# Fitting an antibody to a Clostridium DUF1659 protein

The site considered here, on a DUF1659 domain-containing protein from Clostridium, poses a mixed chemical problem. A helix presents nonpolar side chains, while the neighbouring loop and strands present charges, amides and backbone groups. A binder must cover the greasy surface and also compensate the polar groups for the water it displaces.

Target sequence: MAISSIKTSSSVLLTYKDGVNSKGEAIYKNQRFSKIKVVAKDEDVYSIAGAMANLLMNDVTEITREDKSKLIEA

Starting antibody Fv: VH: QVQLQQPGTELVKPGASVKLSCKASGYTSTSDAVHWVKQRPGQGLEWIGHIISILGFINYNEKFKRMATLTVDKSSSTAYMQLSSLTSEDSAVYYCARKIYRNGENIYYWGQGTSVTVSS VL: EIQMTQTTSSLSASLGDRVTISCRASQDIRSRLNWYQQKPDGTVKLLIYYAYFLASGVPSRFSGSGSGTDYSLTISNLEQEDIATYFCQQRYSLLLTFGGGTKLEIK

Structure prediction before any mutation:
């Protein structure tokens, strides 16, 4: 019995600083962009996410790709 | 070392057009936003517009919309601003500035500026 | 259009001094404010982003503060290399605008 996975969705998460707390530490928040093509290469996702970061009022500190997969019996 | 190369000077006659260049070296990126800024002698900075070529996104300050056109040549990493129907009031230093994201850092680069002189 | 006002157009200070440069927005810009340094040779660099955060490679003697409509740039322990004009810029609206600049000279 072989188990395989089918990637069903991809999204990208942009993390950014959004102010400081009373101790002077940065407050971090996220912006999610869903419906990334599952076959998209990481290089292409990174380039588009970096360009989209230029549209945010806040500077992005991290770009994260999230993928979901369905596990099935072959 | 990252550099934004702009020509130092441009001499232009009234009514003519000029196409200013901003060439990036020392990095390769298709995701940067390229901004253009005007500074007349002894005056402050005026934002002209920006282009994010990978998104097909171009915005202009309405004040400059009729005279400025922003483009990018991705193969040479060069951004351009064409200014048309120039008058003496358009004599200024024109800066390009680029913002890119790279590995947790937002990097802001400014060119040295191009001094445009419009005279007869 | 959001107007940015730097009421002090120039100021003189001594080496080692602490100076504060003010910037006021015509409306609340929610700390979406950058500070730039323009050296006499025309070279421009970012000092502070999001009103508070020091840009990479900028000395810790620079700091930013403020909220709402009122913001400040502070330079402690003033050095010769700090001779420059300082501009604030709001990035709250898509139409970016700059303050008029504050020229800093050292006695």
């Amino acid at each position: 019995m072989a188990i395989s996975s089918i990637k069903t969705s991809s999204s990208v998460l942009l993390t950014y600083k959004d102010g400081v707390n009373s101790k002077g530490e940065a407050i971090y928040k996220n912006q999610r962009f869903s419906k990334i093509k599952v076959v998209a290469k990481d290089e292409d996702v990174y380039s588009i996410a970096g360009a989209m970061a230029n549209l945010l009022m806040n500077d992005v500190t991290e770009i994260t790709r999230e993928d979901k997969s369905k596990l099935i019996e072959a | 070392q990252v550099q934004l190369q702009q020509p130092g000077t441009e001499l232009v006659k009234p009514g003519a057009s000029v196409k200013l260049s901003c060439k990036a070296s020392g990095y390769t990126s298709t995701s940067d936003a390229v901004h253009w800024v005007k500074q007349r002698p002894g005056q402050g900075l005026e934002w002209i517009g920006h282009i994010i070529s990978i998104l097909g996104f171009i915005n202009y300050n309405e004040k400059f919309k009729r005279m400025a056109t922003l483009t990018v040549d991705k193969s040479s990493s060069t951004a351009y601003m064409q200014l048309s129907s120039l008058t003496s009031e358009d004599s200024a230093v024109y800066y390009c500035a680029r913002k890119i994201y790279r590995n947790g850092e937002n990097i802001y680069y400014w060119g040295q500026g191009t001094s445009v002189t419009v005279s007869s | 259009e959001i107007q940015m006002t730097q009421t002090t157009s120039s100021l003189s200070a001594s080496l080692g001094d602490r100076v504060t440069i003010s910037c006021r927005a015509s409306q609340d810009i929610r700390s979406r404010l950058n500070w730039y340094q323009q050296k006499p040779d025309g070279t421009v660099k970012l000092l502070i982003y999001y009103a508070y955060f020091l840009a990479s490679g900028v000395p810790s003697r620079f700091s930013g503060s403020g909220s709402g409509t009122d913001y400040s740039l502070t330079i402690s322990n003033l050095e010769q290399e700090d001779i420059a004009t300082y501009f604030c810029q709001q990035r709250y609206s898509l139409l970016l605008t700059f303050g008029g600049g504050t020229k800093l000279e050292i006695k």

Numbering runs sequentially along each chain. Antibody residues are labelled heavy or light. All structures and outcomes are computed, and none has been measured. Each candidate is built on the current lead, initially the starting design, and compared with it.

## 1. Heavy I52S and L55G

Should heavy I52S and L55G be made, recognition of the target is predicted to deteriorate sharply. In CDR-H2, heavy Ile52 and Leu55 together cover Ala51, Met52 and Leu55 of the target helix. Serine and glycine probably leave this nonpolar patch uncovered, although the candidate cannot be placed reliably on the target. The starting design remains the lead.

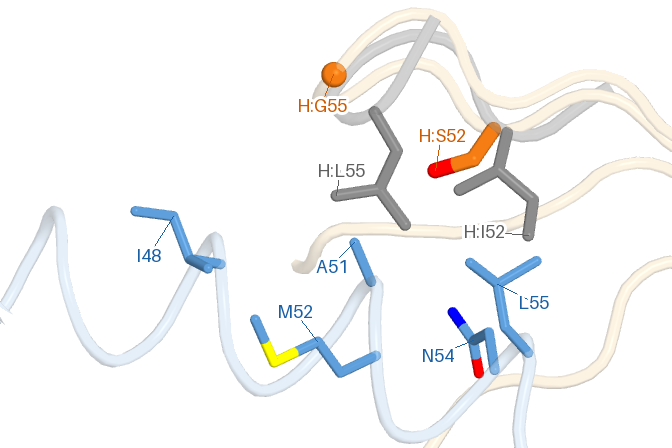
Heavy I52S and L55G beside target Ala51, Met52 and Leu55, with old side chains gray, new ones orange and target residues blue. These views use one predicted model apiece and draw its polar contacts as dashes; the text follows the consensus of the predictions, so the two can differ.

## 2. Light A55Q and R91K

With light A55Q and R91K, the modelled complex seems more tightly bound. In CDR-L3, light Arg91 only grazes target Met57, whereas lysine rests against it and forms a salt bridge with target Asp59. The same positive charge appears better placed. Light position 55 makes no lasting contact either way, so lysine is the likelier, though unproven, contributor. Both swaps are kept.

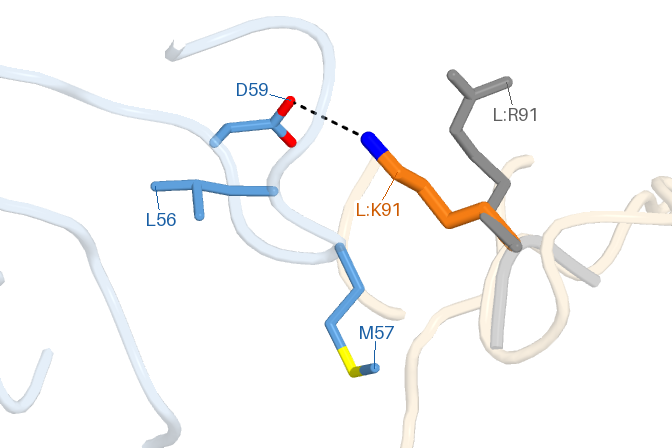
Light R91K with target Leu56, Met57 and Asp59.

## 3. Heavy Y101S and light R32G

Next to the current lead, the variant with heavy Y101S and light R32G is predicted to bind far worse. Heavy Tyr101, in CDR-H3, spans target Tyr46 and Val60 through Ile63. Light Arg32, in CDR-L1, pairs with target Asp18 and hydrogen-bonds to target Asn58. No dependable arrangement emerges after the swaps, and either loss could be responsible. Neither swap is retained.

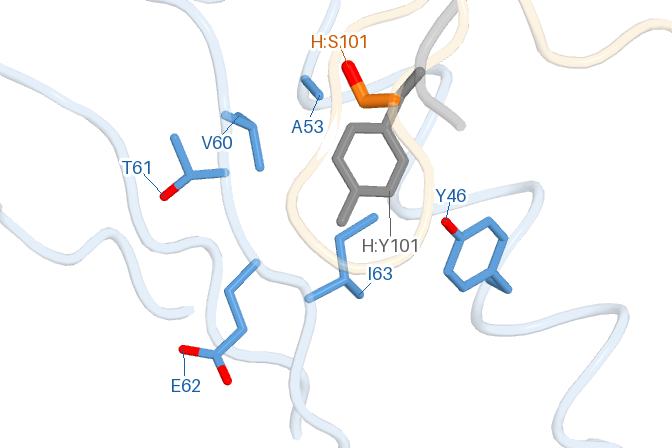
Heavy Y101S with target Tyr46 and Val60 through Ile63.

## 4. Heavy Y108F and light Y49F

Carrying heavy Y108F and light Y49F, the antibody is expected to be a weaker binder than the current lead. Each swap removes a hydroxyl. Heavy position 108 loses its hydrogen bond to target Asp59. Light framework position 49 loses its bond to target Lys17, though the ring stays in contact. Either missing bond might explain the decline, and the lead stands.

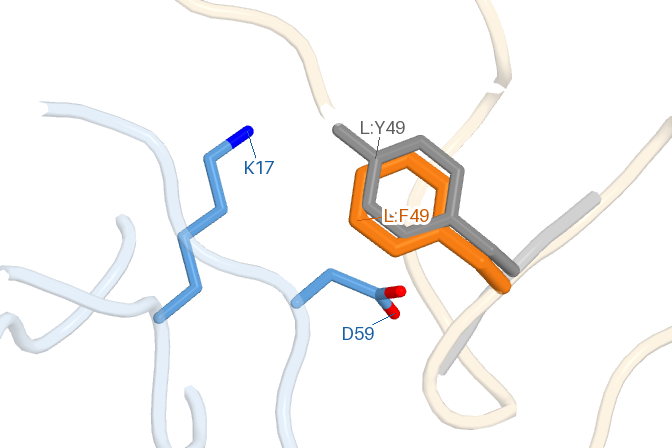
Light Y49F with target Lys17 and Asp59.

## 5. Heavy T30S, E105G and N106Q

Together, heavy T30S, E105G and N106Q are predicted to strengthen binding. Glutamine at heavy 106, in CDR-H3, is a methylene longer than asparagine. It preserves the hydrogen bond to the target Val60 backbone while reaching target Ala53 and bonding to target Asn54. Heavy Gly105 merely skims the target and heavy Ser30 makes no steady contact, so the longer amide is a plausible cause. All three enter the lead.

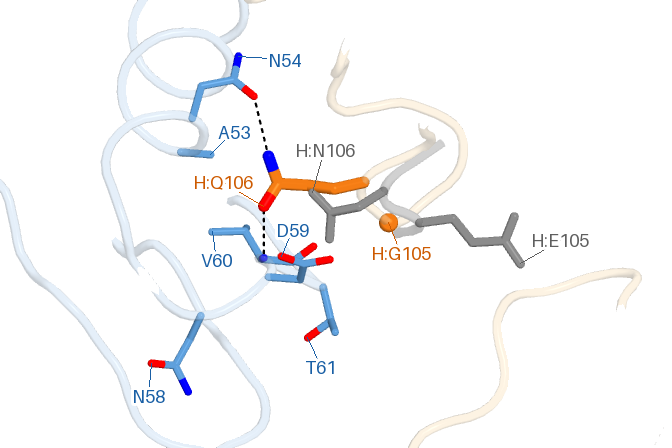
Heavy N106Q and E105G with target Ala53, Asn54, Val60 and Thr61.

## 6. Heavy G105L and Y108G

Should heavy G105L and Y108G be made, recognition is expected to deteriorate. Heavy Leu105 finds no stable partner, while heavy Gly108 gives up the tyrosine's packing and hydrogen bond with target Asp59. The added nonpolar bulk apparently offers no compensation. Both swaps are dropped.

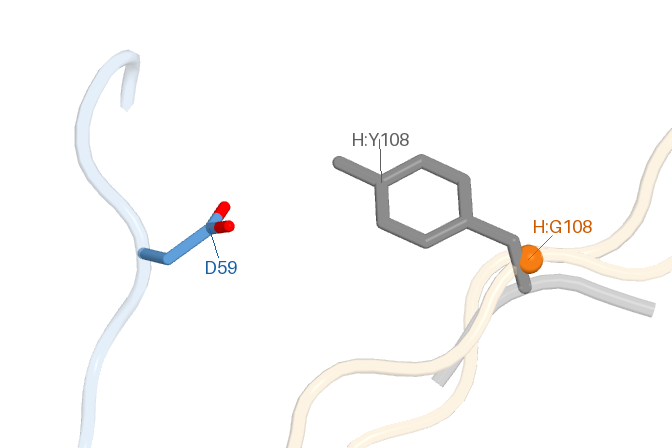
Heavy Y108G beside target Asp59.

## 7. Heavy Y101E and G104R

With heavy Y101E and G104R, the modelled complex seems much more loosely bound. A carboxylate replaces the ring lying against target Tyr46 and Ile63, and a bulky cation replaces a glycine close to target Val60 and Thr61. Lost aromatic packing or a disturbed loop could be to blame, but the new geometry is too uncertain to tell. The lead is unchanged.

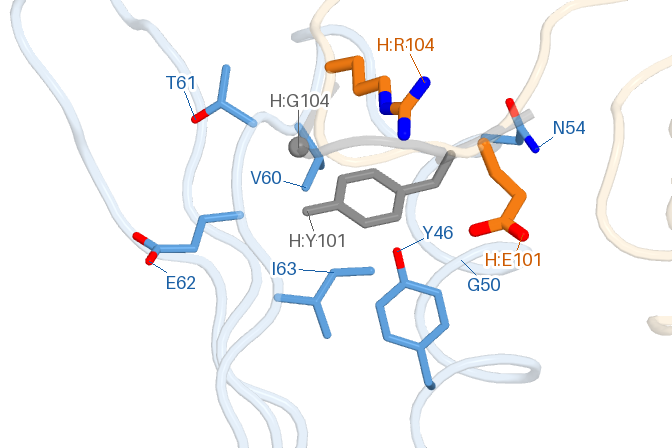
Heavy Y101E and G104R with target Tyr46, Val60, Thr61 and Ile63.

## 8. Heavy G105S, light Y49F and Y50E

Next to the current lead, the variant with heavy G105S and light Y49F and Y50E is computed to bind far worse. Light Tyr50, in CDR-L2, hydrogen-bonds to target Asp18 and the Gly19 backbone. Glutamate bonds to target Asn58 instead and brings negative charge near target Asp59, which probably repels it. Light Phe49 also lacks the bond to target Lys17, while heavy Ser105 remains peripheral. The candidate is set aside.

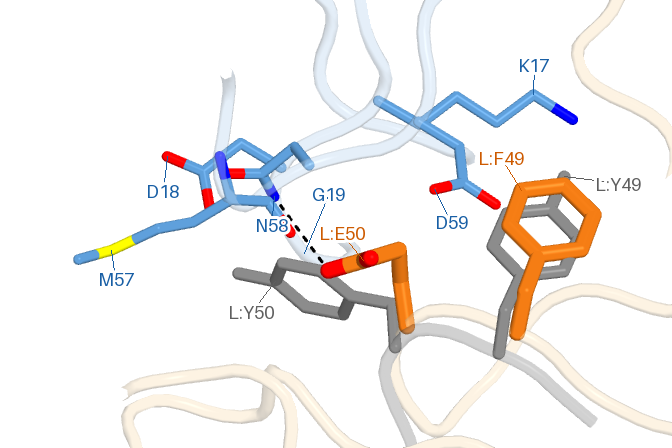
Light Y50E and Y49F with target Lys17, Asp18, Gly19, Asn58 and Asp59.

## 9. Light Y49V and F53W

Carrying light Y49V and F53W, the antibody is predicted to be a stronger binder than the current lead. In CDR-L2, light Phe53 lies against target Lys17, Val20 and Ala26, whereas the broader tryptophan covers Lys17 and Gly19. Light Val49 hardly reaches the target, so the tyrosine's bond to target Lys17 appears dispensable here. The contacts do not clearly explain the gain. Both swaps carry forward.

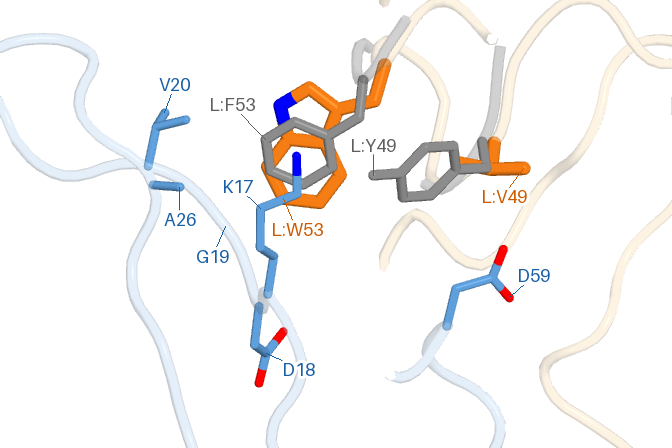
Light F53W and Y49V with target Lys17, Gly19, Val20, Ala26 and Asp59.

## 10. Heavy K99Q and Y108N

Heavy K99Q and Y108N are predicted to weaken binding. Both CDR-H3 positions lose their hold on target Asp59: neutral glutamine cannot reproduce the lysine's salt bridge, and asparagine makes no steady contact. New hydrogen bonds involving heavy Gln99 and Gln106 apparently fail to make up the difference. The lead stands.

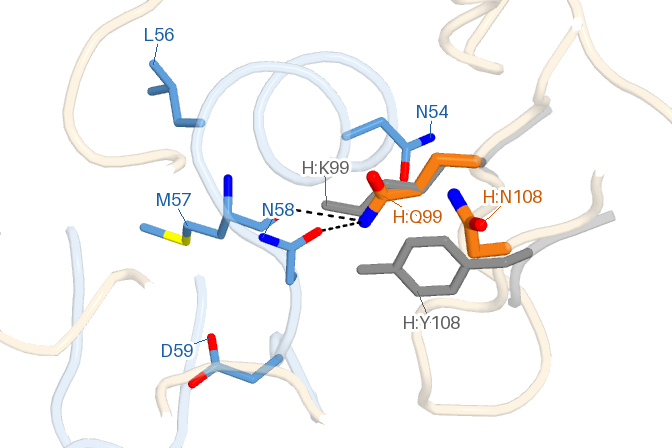
Heavy K99Q and Y108N with target Asn54 and Asp59.

## 11. Heavy Q106L and light W53F

Should heavy Q106L and light W53F be made, recognition is predicted to deteriorate. Leucine still touches target Ala53 and Asp59 but cannot hydrogen-bond to target Asn54 or Val60. The heavy Lys99 salt bridge also disappears, and light Phe53 resumes its earlier contacts. Packing alone seems a poor substitute for the amide, though the smaller ring may share the blame. Neither swap is kept.

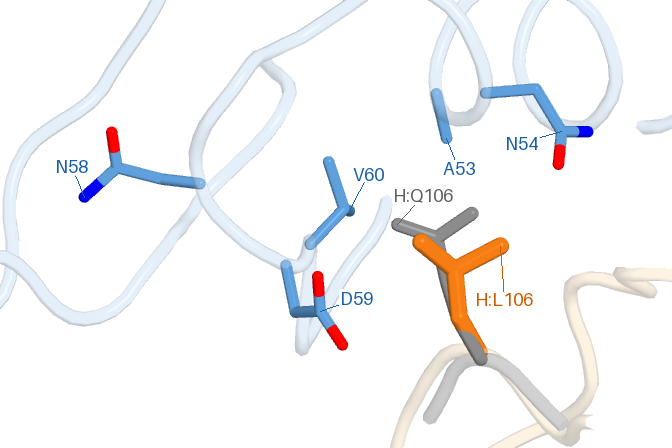
Heavy Q106L with target Ala53, Asn54, Asp59 and Val60.

## 12. Light V49Y, W53F and K91R

With light V49Y, W53F and K91R, the modelled complex seems far more loosely bound. All three restore starting residues. The aromatics recover their old contacts, while light Arg91 lacks the salt bridge to target Asp59 and only brushes target Met57. This design differs from candidate 5 solely at light 91, so the steep fall suggests that lysine matters there. The lead is retained.

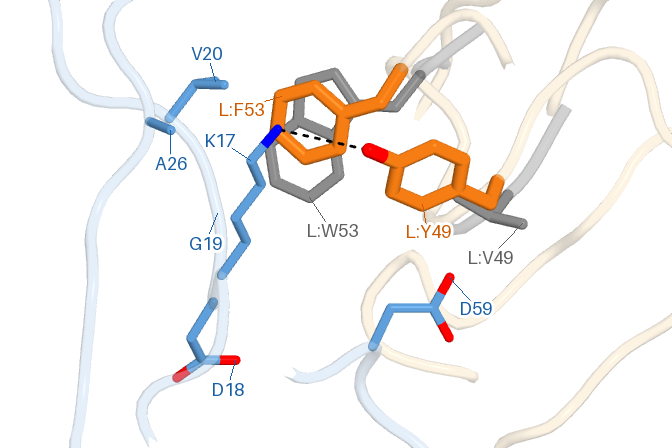
Light W53F and V49Y with target Lys17, Val20, Ala26 and Asp59.

## 13. Heavy A33S and Y108V

Next to the current lead, the heavy A33S and Y108V variant is expected to bind worse. Heavy Ser33, in CDR-H1, meets target Asn54 as alanine does. Heavy Val108, however, loses touch with target Asp59, and the heavy Lys99 salt bridge goes too. The tyrosine may help organize the groups around that carboxylate. Both swaps are discarded.

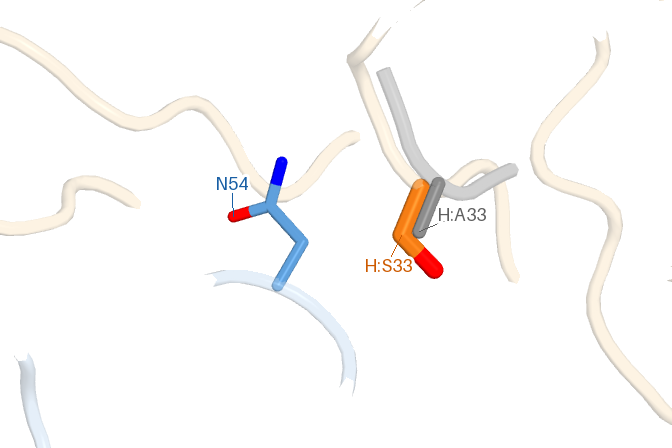
Heavy A33S beside target Asn54.

## 14. Heavy N103V and light R32I

Carrying heavy N103V and light R32I, the antibody is predicted to be a much weaker binder than the current lead. Heavy position 103 stays marginal. Light Ile32 keeps contact with target Met57 but forfeits the salt bridge to target Asp18 and the hydrogen bond to target Asn58. Light Lys91 and Tyr92 also lose their packing against target Met57. The missing arginine is the likelier cause, and the lead stands.

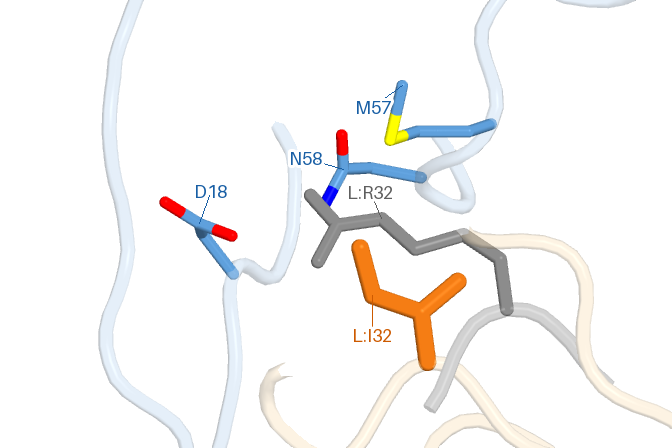
Light R32I with target Asp18, Met57 and Asn58.

## 15. Heavy A33S and F57V

Heavy A33S and F57V are computed to weaken binding. In CDR-H2, heavy Phe57 leans on target Leu55, which the shorter valine scarcely reaches. Poorer coverage of the helix is a reasonable explanation. Heavy Ser33 still meets target Asn54, but it also occurs in candidate 13 and may carry its own cost. Neither swap is adopted.

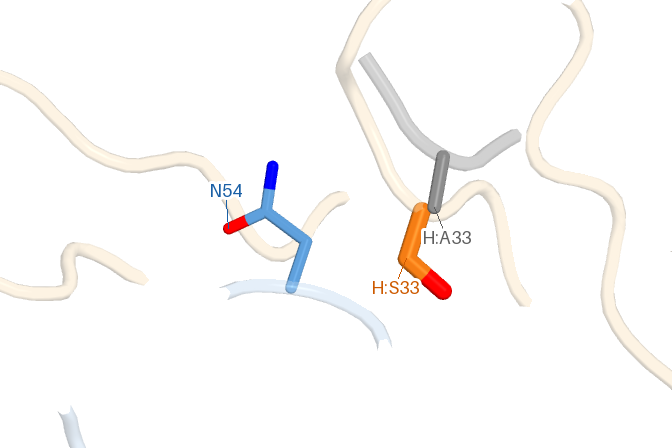
Heavy A33S next to target Asn54.

## 16. Heavy G104H and Q106W

Should heavy G104H and Q106W be made, recognition is expected to deteriorate. Heavy Trp106 packs broadly and keeps the bond to the target Val60 backbone, but loses the one to target Asn54. Heavy His104 only skims target Thr61. Extra surface may not repay the lost hydrogen bond, and replacing glycine could also strain the loop. The lead is unchanged.

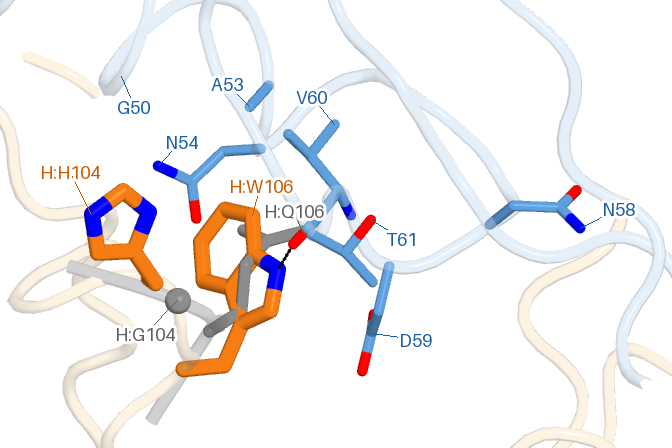
Heavy Q106W and G104H with target Ala53, Asn54, Val60 and Thr61.

## What this target wants

Candidate 9 is the best design overall and is predicted to bind far better than the start. It carries heavy T30S, E105G and N106Q with light Y49V, F53W, A55Q and R91K.

Final sequence: VH: QVQLQQPGTELVKPGASVKLSCKASGYTSSSDAVHWVKQRPGQGLEWIGHIISILGFINYNEKFKRMATLTVDKSSSTAYMQLSSLTSEDSAVYYCARKIYRNGGQIYYWGQGTSVTVSS VL: EIQMTQTTSSLSASLGDRVTISCRASQDIRSRLNWYQQKPDGTVKLLIVYAYWLQSGVPSRFSGSGSGTDYSLTISNLEQEDIATYFCQQKYSLLLTFGGGTKLEIK

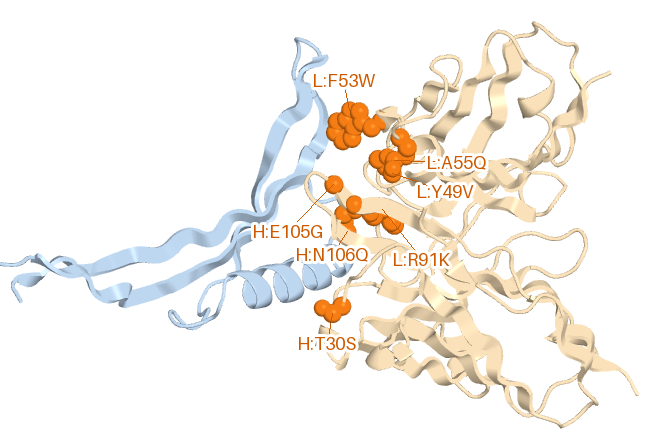
The final complex, with the target pale blue, the binder pale orange and side chains that differ from the start as orange spheres.

Because the swaps come in groups, preferences at single positions are inferences. The predictions favor substantial nonpolar side chains against the target helix, supplied by heavy Ile52, Leu55 and Phe57. They also favor aromatic rings along the strands: heavy Tyr101 by target Thr61 through Ile63, and light Tyr50 and Trp53 by target Lys17 through Gly19, with the tryptophan accompanied by light Val49.

At the polar centre, they favor well-placed partners. Target Asp59 takes positive charges from heavy Lys99 and light Lys91 and a hydrogen bond from heavy Tyr108. Target Asp18 pairs with light Arg32, and the amide of heavy Gln106 links target Asn54 to the Val60 backbone.

The predictions disfavor shrinking the side chains that cover the helix, placing acids at heavy 101 or light 50, and trading the partners of target Asp18, Asn54 and Asp59 for nonpolar bulk.